The target was a DUF2835 family protein from Alteromonadaceae, or possibly one domain of it: MKTYTFTLNMPYAECQDLYAEQIRFVIVRAHTGEKLQLPKENLKRFLLPNGLVGHFELKVNAQNKIISLQKLHIL

The starting binder was an antibody Fv: VH: QVQLVQSGAEVKKPGASVKVSCKASGYTFTDFEMHWVRQAPGQGLEWMGWIDPESGKTNYAQKVQGRVTMTADTSTSTAYMDLRSLRSDDTAVYYCARHIDGKGLDVWGQGTTVTVSS VL: DIVMTQTPLSLSVTPGQPASISCKSSQSFDRPLLILLILWYLQKPGQPPQLLIYENSNRASGVPDRFSGSGSGTDFTLKISRVEAEDVGIYYCMQYLVTPLTFGQGTKVEIK

Co-folded model of the target and the binder:
Amino acid sequence: MKTYTFTLNMPYAECQDLYAEQIRFVIVRAHTGEKLQLPKENLKRFLLPNGLVGHFELKVNAQNKIISLQKLHIL
Amino acid sequence: QVQLVQSGAEVKKPGASVKVSCKASGYTFTDFEMHWVRQAPGQGLEWMGWIDPESGKTNYAQKVQGRVTMTADTSTSTAYMDLRSLRSDDTAVYYCARHIDGKGLDVWGQGTTVTVSS
Amino acid sequence: DIVMTQTPLSLSVTPGQPASISCKSSQSFDRPLLILLILWYLQKPGQPPQLLIYENSNRASGVPDRFSGSGSGTDFTLKISRVEAEDVGIYYCMQYLVTPLTFGQGTKVEIK
Repeated sequence: MKTYTFTLNMPYAECQDLYAEQIRFVIVRAHTGEKLQLPKENLKRFLLPNGLVGHFELKVNAQNKIISLQKLHIL
Repeated sequence: QVQLVQSGAEVKKPGASVKVSCKASGYTFTDFEMHWVRQAPGQGLEWMGWIDPESGKTNYAQKVQGRVTMTADTSTSTAYMDLRSLRSDDTAVYYCARHIDGKGLDVWGQGTTVTVSS
Repeated sequence: DIVMTQTPLSLSVTPGQPASISCKSSQSFDRPLLILLILWYLQKPGQPPQLLIYENSNRASGVPDRFSGSGSGTDFTLKISRVEAEDVGIYYCMQYLVTPLTFGQGTKVEIK
């Protein structure tokens, strides 16, 4: 099992791709530097009127299946 | 050790249907999408669609929408692609391929030749 | 749809010489959440495609280090530093970020 963390601070206007049906995946960069491919629906649920903002923890298994994606309540 | 084994070659007449099977082994069948890709003789690769074996959800390429049905039998770890109203331009090798996030279509079946001739 | 355009479509290479294949997408997704990441496949004669490169530049398991991928935006390249007889076949680039999934036309590599 691998754990990644990442931070997003995106105004709502930069998030329009989360609504495009043909787009399957979005890319975020982990704090450790990796580019992480996520199904867009995993991030879309965190979108608010002020944008996509927060610190996130992603856990995946050895075959890159998402086990959990959580918004962290830190700091 | 991950393996996809497909059903044998088929010869069909225009207007008929064909159902190709793809038996998976060496991984948890329900964890990953199964995609279907075809290749006409001397031509490139053409994506046909995918199925999520856990939910049964599908997405079909527009060119085959309305003529294709993809199904999965989780008890046998077997995916199926049923193509109806066959035309001569459906003559191709049909591949199943497992999708894994980050690596795309990483494991492919051996291919199933479908020949549609009058 | 994203069109993936490969050049050249055919390549004749003396054994031991380098080869280079270009793949160009019809769109760029260099936006905060959307970066085009492509794969490269080799289809040897009579075989299904096999994955060589994923995420533009990462070699799949068991792929020799003479294969390398690079590129970003709309322009991607596969290089073979020293072509061997076993490298004969058709090379395809592919994107799967958006539906429909699309392949390049293929580049046939032959030994001459």

The site centred on target strand residues Phe25, Val26, Ile27 and Gln37, along with helical Asp17 and the loops carrying Arg24 and Gln63. Light-chain CDR-L1 and CDR-L3 made backbone hydrogen bonds to target Ile27, Gln22 and Arg24. The heavy chain formed salt bridges with target Arg24 and Lys65 and rested against Phe25 and Gln63.

All structures and binding changes were computed, and none was confirmed by measurement. Each variant was compared with the template, the best design up to that point. Numbering ran sequentially along each chain.

## Variant 1: heavy-chain F32H

Next to the template, the heavy-chain F32H variant was predicted to bind about equally well. Both rings lay against target Gln63 from CDR-H1, so the more polar histidine apparently filled the same role. The template kept Phe32.

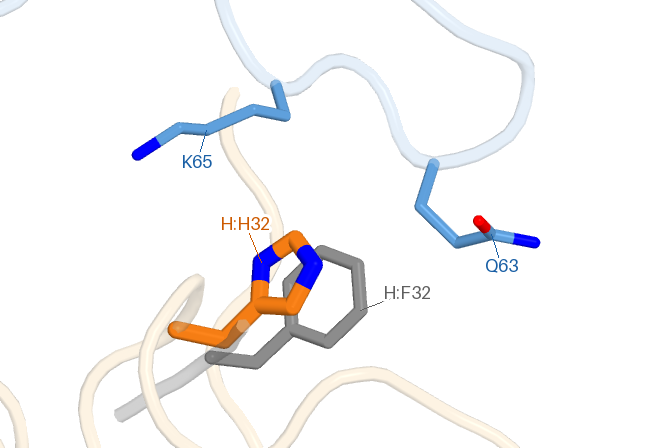
Heavy-chain F32H beside target Gln63 and Lys65, with the old side chain gray, the new one orange and target residues blue. Dashes in these pictures mark polar contacts in a single prediction; some don't hold up in repeat predictions, and the text doesn't count them.

## Variant 2: heavy-chain D101L

With heavy-chain D101L installed, the Fv was modelled as a superior binder. In CDR-H3, Asp101 had offered only a backbone hydrogen bond to target Asn64. Leucine kept it and added packing against target Phe25, Gln37, Pro39 and Ile66, a largely nonpolar patch that probably suited a hydrocarbon better than a charge. The change was carried forward.

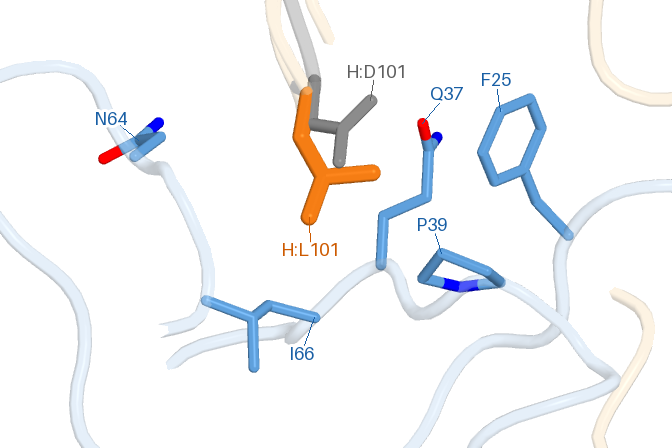
Heavy-chain D101L among target Phe25, Gln37, Pro39, Asn64 and Ile66.

## Variant 3: heavy-chain E33W and H35D

Per the model, binding after heavy-chain E33W and H35D fell far below the template's. Glu33 had formed a salt bridge with target Arg24, which His35 only grazed. The variant could not be placed reliably on the target. Losing the bridge was a plausible cause, but neither change was tested alone, and both were dropped.

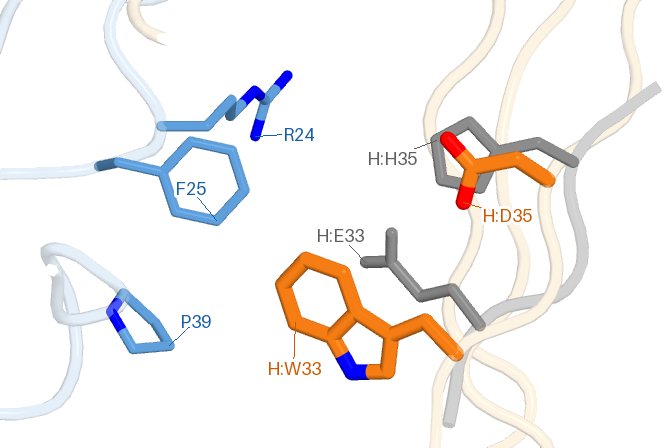
Heavy-chain E33W and H35D with target Arg24, Phe25 and Pro39.

## Variant 4: light-chain L33I and E55Y

The light-chain L33I and E55Y substitutions reduced predicted affinity. Ile33 retained leucine's packing against target Met10 and Val26 and its backbone bond to Ile27. In CDR-L2, Glu55 had scarcely reached target Lys35, whereas Tyr55 lay against target Gln37 and hydrogen-bonded to its backbone. Light-chain Pro32 lost contact with target Met10. The cost could not be assigned to either change, and neither was kept.

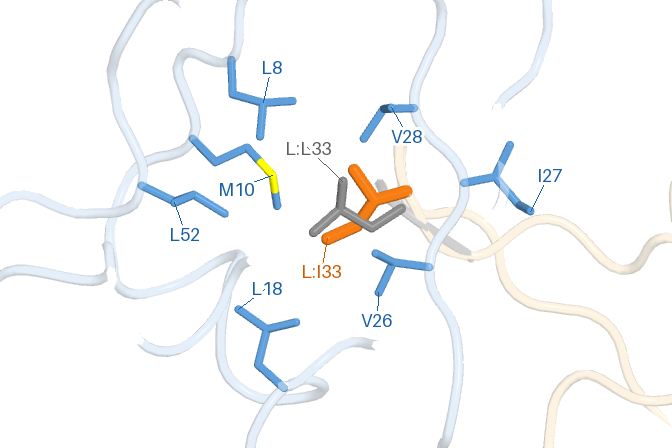
Light-chain L33I near target Met10, Leu18, Val26 and Ile27.

## Variant 5: light-chain P32H

Light-chain P32H, compared with the template, was predicted to roughly preserve affinity. Histidine touched target Met10 and Glu14 just as proline had, suggesting that CDR-L1 did not depend on proline's rigidity here. Pro32 stayed.

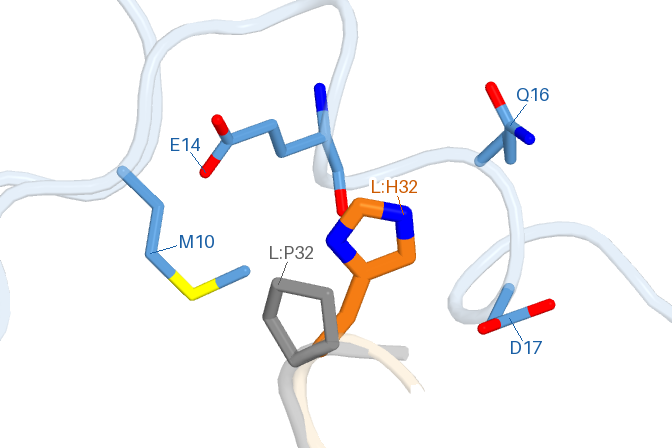
Light-chain P32H beside target Met10, Glu14, Gln16 and Asp17.

## Variant 6: heavy-chain L101T and light-chain L33V

Next to the template, the variant with heavy-chain L101T and light-chain L33V was predicted to bind far worse. The heavy-chain leucine had covered the patch around target Phe25 and Pro39, and the light-chain leucine target Met10 and Val26. Shorter, beta-branched residues may have filled these surfaces poorly, but no dependable bound structure emerged to show it. The pair was discarded.

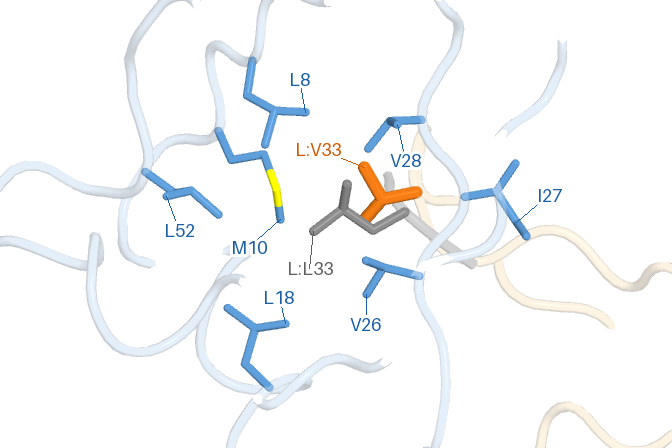
Light-chain L33V near target Met10, Leu18, Val26 and Ile27.

## Variant 7: light-chain P32V and Y96F

With light-chain P32V and Y96F installed, the Fv was modelled as a roughly equivalent binder. Val32 kept contact with target Met10 but not Glu14. In CDR-L3, Phe96 still met target Phe25 but, lacking the hydroxyl, lost the hydrogen bond to target Gln37. Neither lost contact appeared essential, and the template was unchanged.

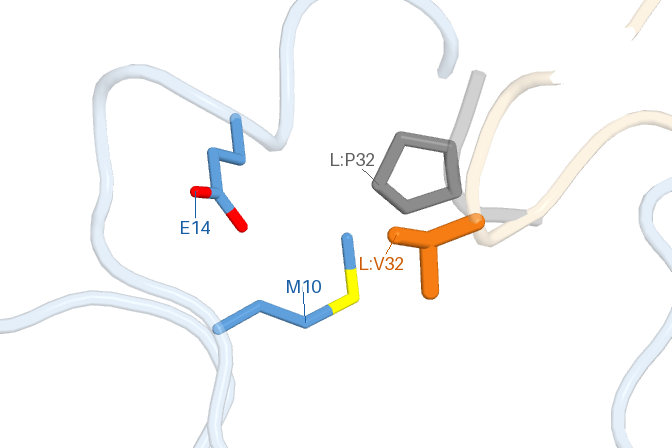
Light-chain P32V with target Met10 and Glu14.

## Variant 8: heavy-chain F32H

Per the model, binding after heavy-chain F32H moved upward relative to the template, which now carried heavy-chain Leu101. Histidine again replaced phenylalanine against target Gln63, so the contacts did not explain why a previously neutral change now helped. His32 was carried forward.

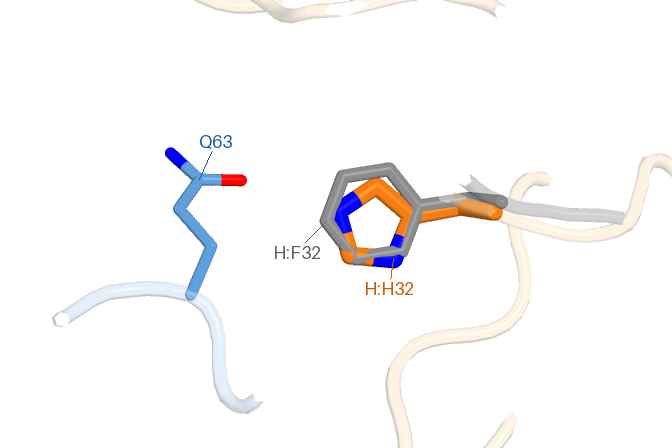
Heavy-chain F32H beside target Gln63.

## Variant 9: light-chain R31H

The light-chain R31H substitution was about neutral for predicted affinity. Arginine's salt bridge with target Asp17 gave way to histidine packing against target Met10 and Asp17 and hydrogen-bonding to the Glu14 backbone. Light-chain Leu34 also lost touch with target Asp17. Gains and losses may have cancelled, and Arg31 stayed.

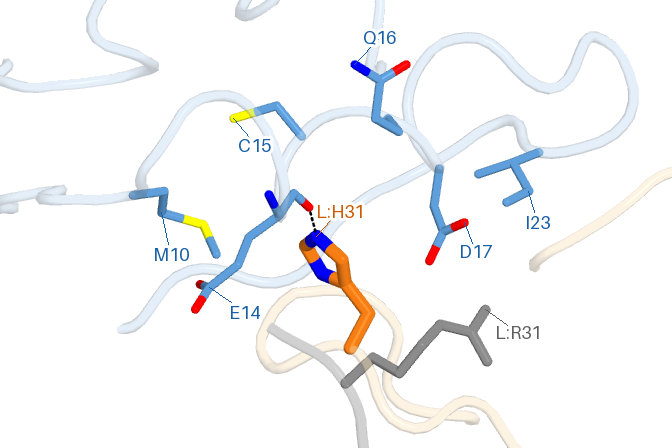
Light-chain R31H near target Met10, Glu14 and Asp17.

## Variant 10: heavy-chain L101V

Heavy-chain L101V, compared with the template, was predicted to reduce affinity. Valine held the backbone bond to target Asn64 and the contacts with Phe25 and Gln37, but fell short of Pro39 and Ile66. This suggested that the patch required reach as well as nonpolar character. Leucine was retained.

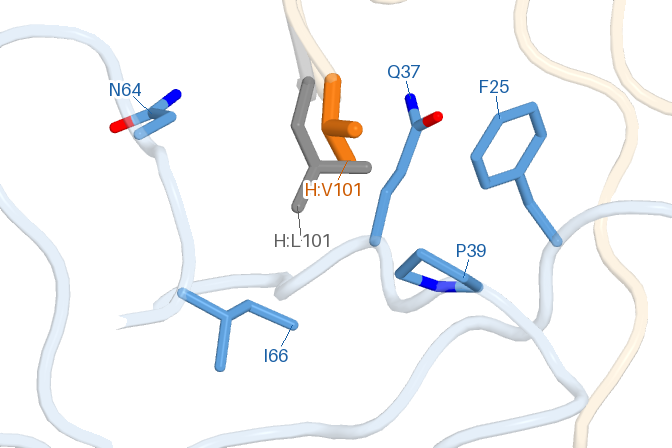
Heavy-chain L101V among target Phe25, Gln37, Pro39, Asn64 and Ile66.

## Variant 11: heavy-chain I100P

Next to the template, the heavy-chain I100P variant was predicted to bind worse. Ile100 had leaned on target Gln63, whereas proline made no lasting contact and may also have constrained CDR-H3. A new backbone hydrogen bond from light-chain Tyr96 to target Arg24 apparently did not compensate. Ile100 stayed.

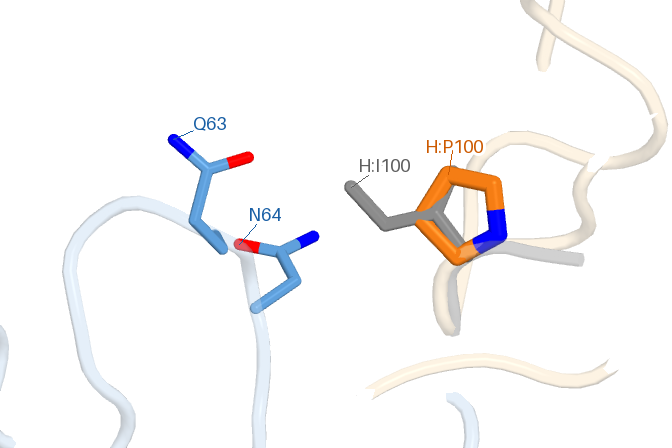
Heavy-chain I100P with target Gln63 and Asn64.

## Variant 12: heavy-chain H32T

With heavy-chain H32T installed, the Fv was modelled as a comparable binder. Threonine still met target Gln63, so a ring seemed unnecessary. Elsewhere, heavy-chain Asp31 gained a hydrogen bond to target Asn61, heavy-chain Ile100 reached target Asn64, and light-chain Leu37 reached target Lys35, without evident benefit. The template kept His32.

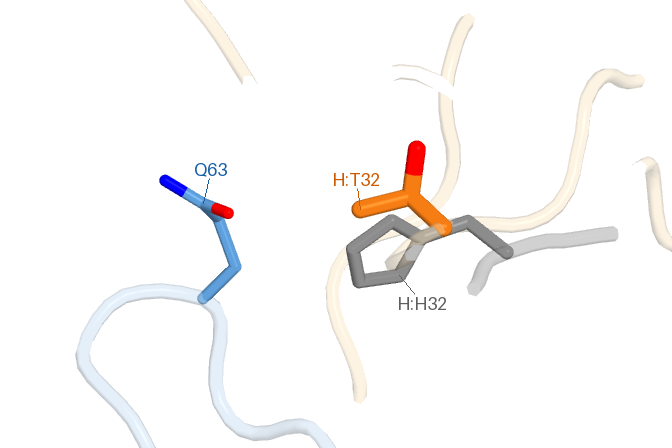
Heavy-chain H32T beside target Gln63.

## Variant 13: heavy-chain H99N and I100R

Per the model, binding after heavy-chain H99N and I100R moved downward. His99 had packed against target Phe25, but asparagine only brushed it and Arg24. Arg100 kept isoleucine's contact with target Gln63 and added hydrogen bonds to the backbone of Ala62 and Gln63. The lost packing may have outweighed these bonds, though the changes were not separated. Both were dropped.

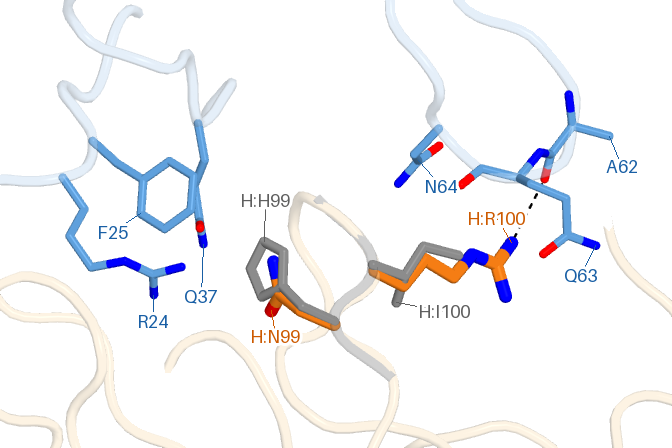
Heavy-chain H99N and I100R with target Arg24, Phe25, Ala62 and Gln63.

## Variant 14: light-chain L34G

The light-chain L34G substitution sharply reduced predicted affinity. Leucine had rested against target Asp17 and Ile23, while glycine merely skimmed target Ile27. Light-chain Pro32 gained contact with target Glu14, and light-chain Leu97 lost target Phe25. Removing the side chain probably left a gap and loosened CDR-L1. Leu34 was retained.

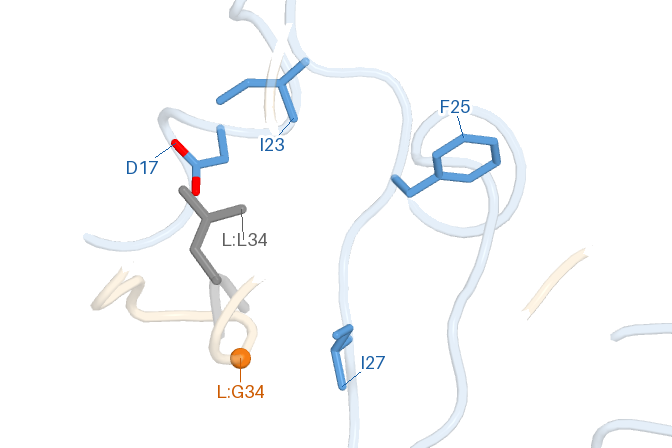
Light-chain L34G near target Asp17, Ile23, Phe25 and Ile27.

## Variant 15: light-chain I35E

Light-chain I35E, compared with the template, was predicted to enhance affinity. Isoleucine had touched target Ile27, whereas glutamate lay against target Lys35 and formed a salt bridge with it. Light-chain Glu55 gained a hydrogen bond to target Gln37, although light-chain Leu97 lost target Phe25. Charge pairing was the likely benefit, and the change was carried forward.

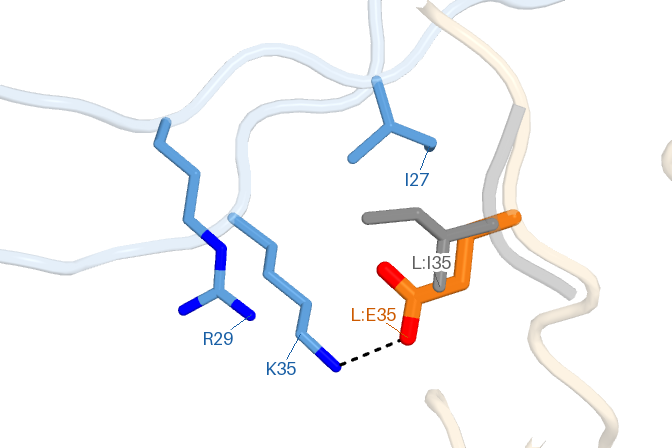
Light-chain I35E with target Ile27, Arg29 and Lys35.

## Variant 16: light-chain E35W

Next to the template, the light-chain E35W variant was predicted to bind worse. Tryptophan spread across target Ile27, Arg29 and Lys35 but gave up the salt bridge, and light-chain Leu37 and Glu55 both lost target Gln37. This basic patch seemed to reward an opposite charge more than bulk. Glu35 stayed.

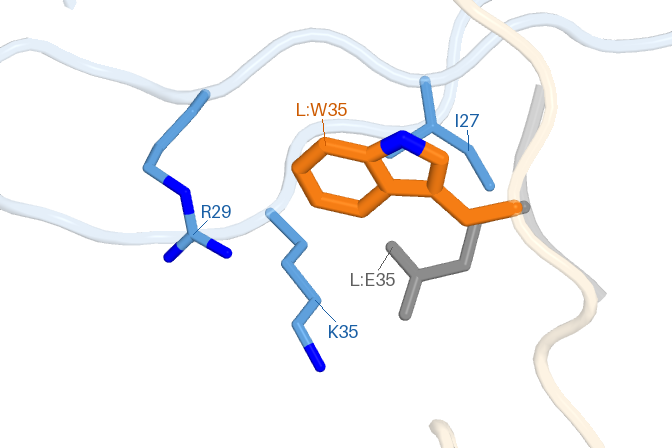
Light-chain E35W with target Ile27, Arg29 and Lys35.

## Variant 17: light-chain Y96D and T99S

With light-chain Y96D and T99S installed, the Fv was modelled as a superior binder. Asp96 traded tyrosine's contacts with target Phe25 and Gln37 for a backbone hydrogen bond to target Arg24. Ser99 kept the backbone pairing with target Gln22, but lost threonine's second bond there and its packing against Arg24.

Light-chain Leu97 regained target Phe25, and light-chain Leu101 met target Arg24 as heavy-chain Trp50 left it. The smaller residues may have let CDR-L3 settle differently, but neither could be credited alone. Both were carried forward.

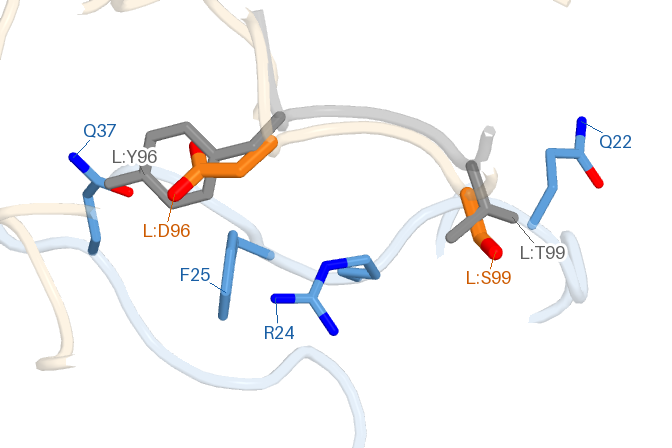
Light-chain Y96D and T99S with target Gln22, Arg24, Phe25 and Gln37.

## The resulting design

The best design combined heavy-chain F32H and D101L with light-chain I35E, Y96D and T99S, and was predicted to bind far better than the start. Its interface was modelled with confidence.

Its sequence was: VH: QVQLVQSGAEVKKPGASVKVSCKASGYTFTDHEMHWVRQAPGQGLEWMGWIDPESGKTNYAQKVQGRVTMTADTSTSTAYMDLRSLRSDDTAVYYCARHILGKGLDVWGQGTTVTVSS VL: DIVMTQTPLSLSVTPGQPASISCKSSQSFDRPLLELLILWYLQKPGQPPQLLIYENSNRASGVPDRFSGSGSGTDFTLKISRVEAEDVGIYYCMQDLVSPLTFGQGTKVEIK

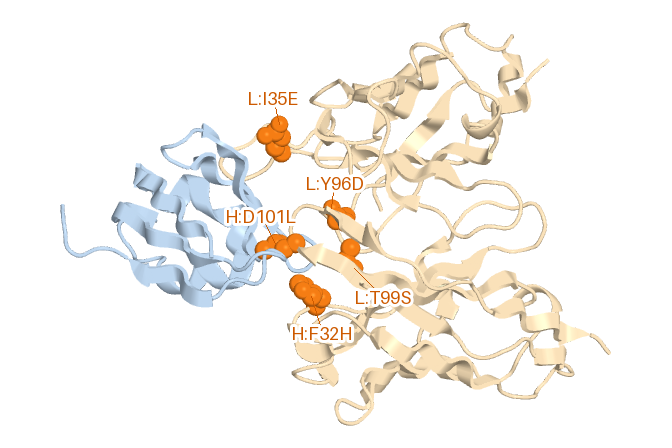
The whole final complex, with the target pale blue, the binder pale orange and side chains that differ from the start as orange spheres.

## What the predictions favored

The predictions favored leucine at heavy-chain 101, long enough to span target Phe25, Pro39 and Ile66, and glutamate at light-chain 35, opposite target Lys35. They also favored keeping nonpolar side chains at light-chain 34, against target Ile23, and heavy-chain 100, against target Gln63.

Support from paired changes was less direct. It pointed to heavy-chain Glu33 at target Arg24, heavy-chain His99 at target Phe25, light-chain Leu33 at target Met10 and Val26, and light-chain Asp96 together with Ser99. Histidine and threonine served similarly at heavy-chain 32, and light-chain 31 and 32 tolerated the replacements tried.

The changes to avoid, by these predictions, were a shorter side chain at heavy-chain 101, proline at heavy-chain 100, glycine at light-chain 34, and hydrophobic bulk in place of the charge at light-chain 35.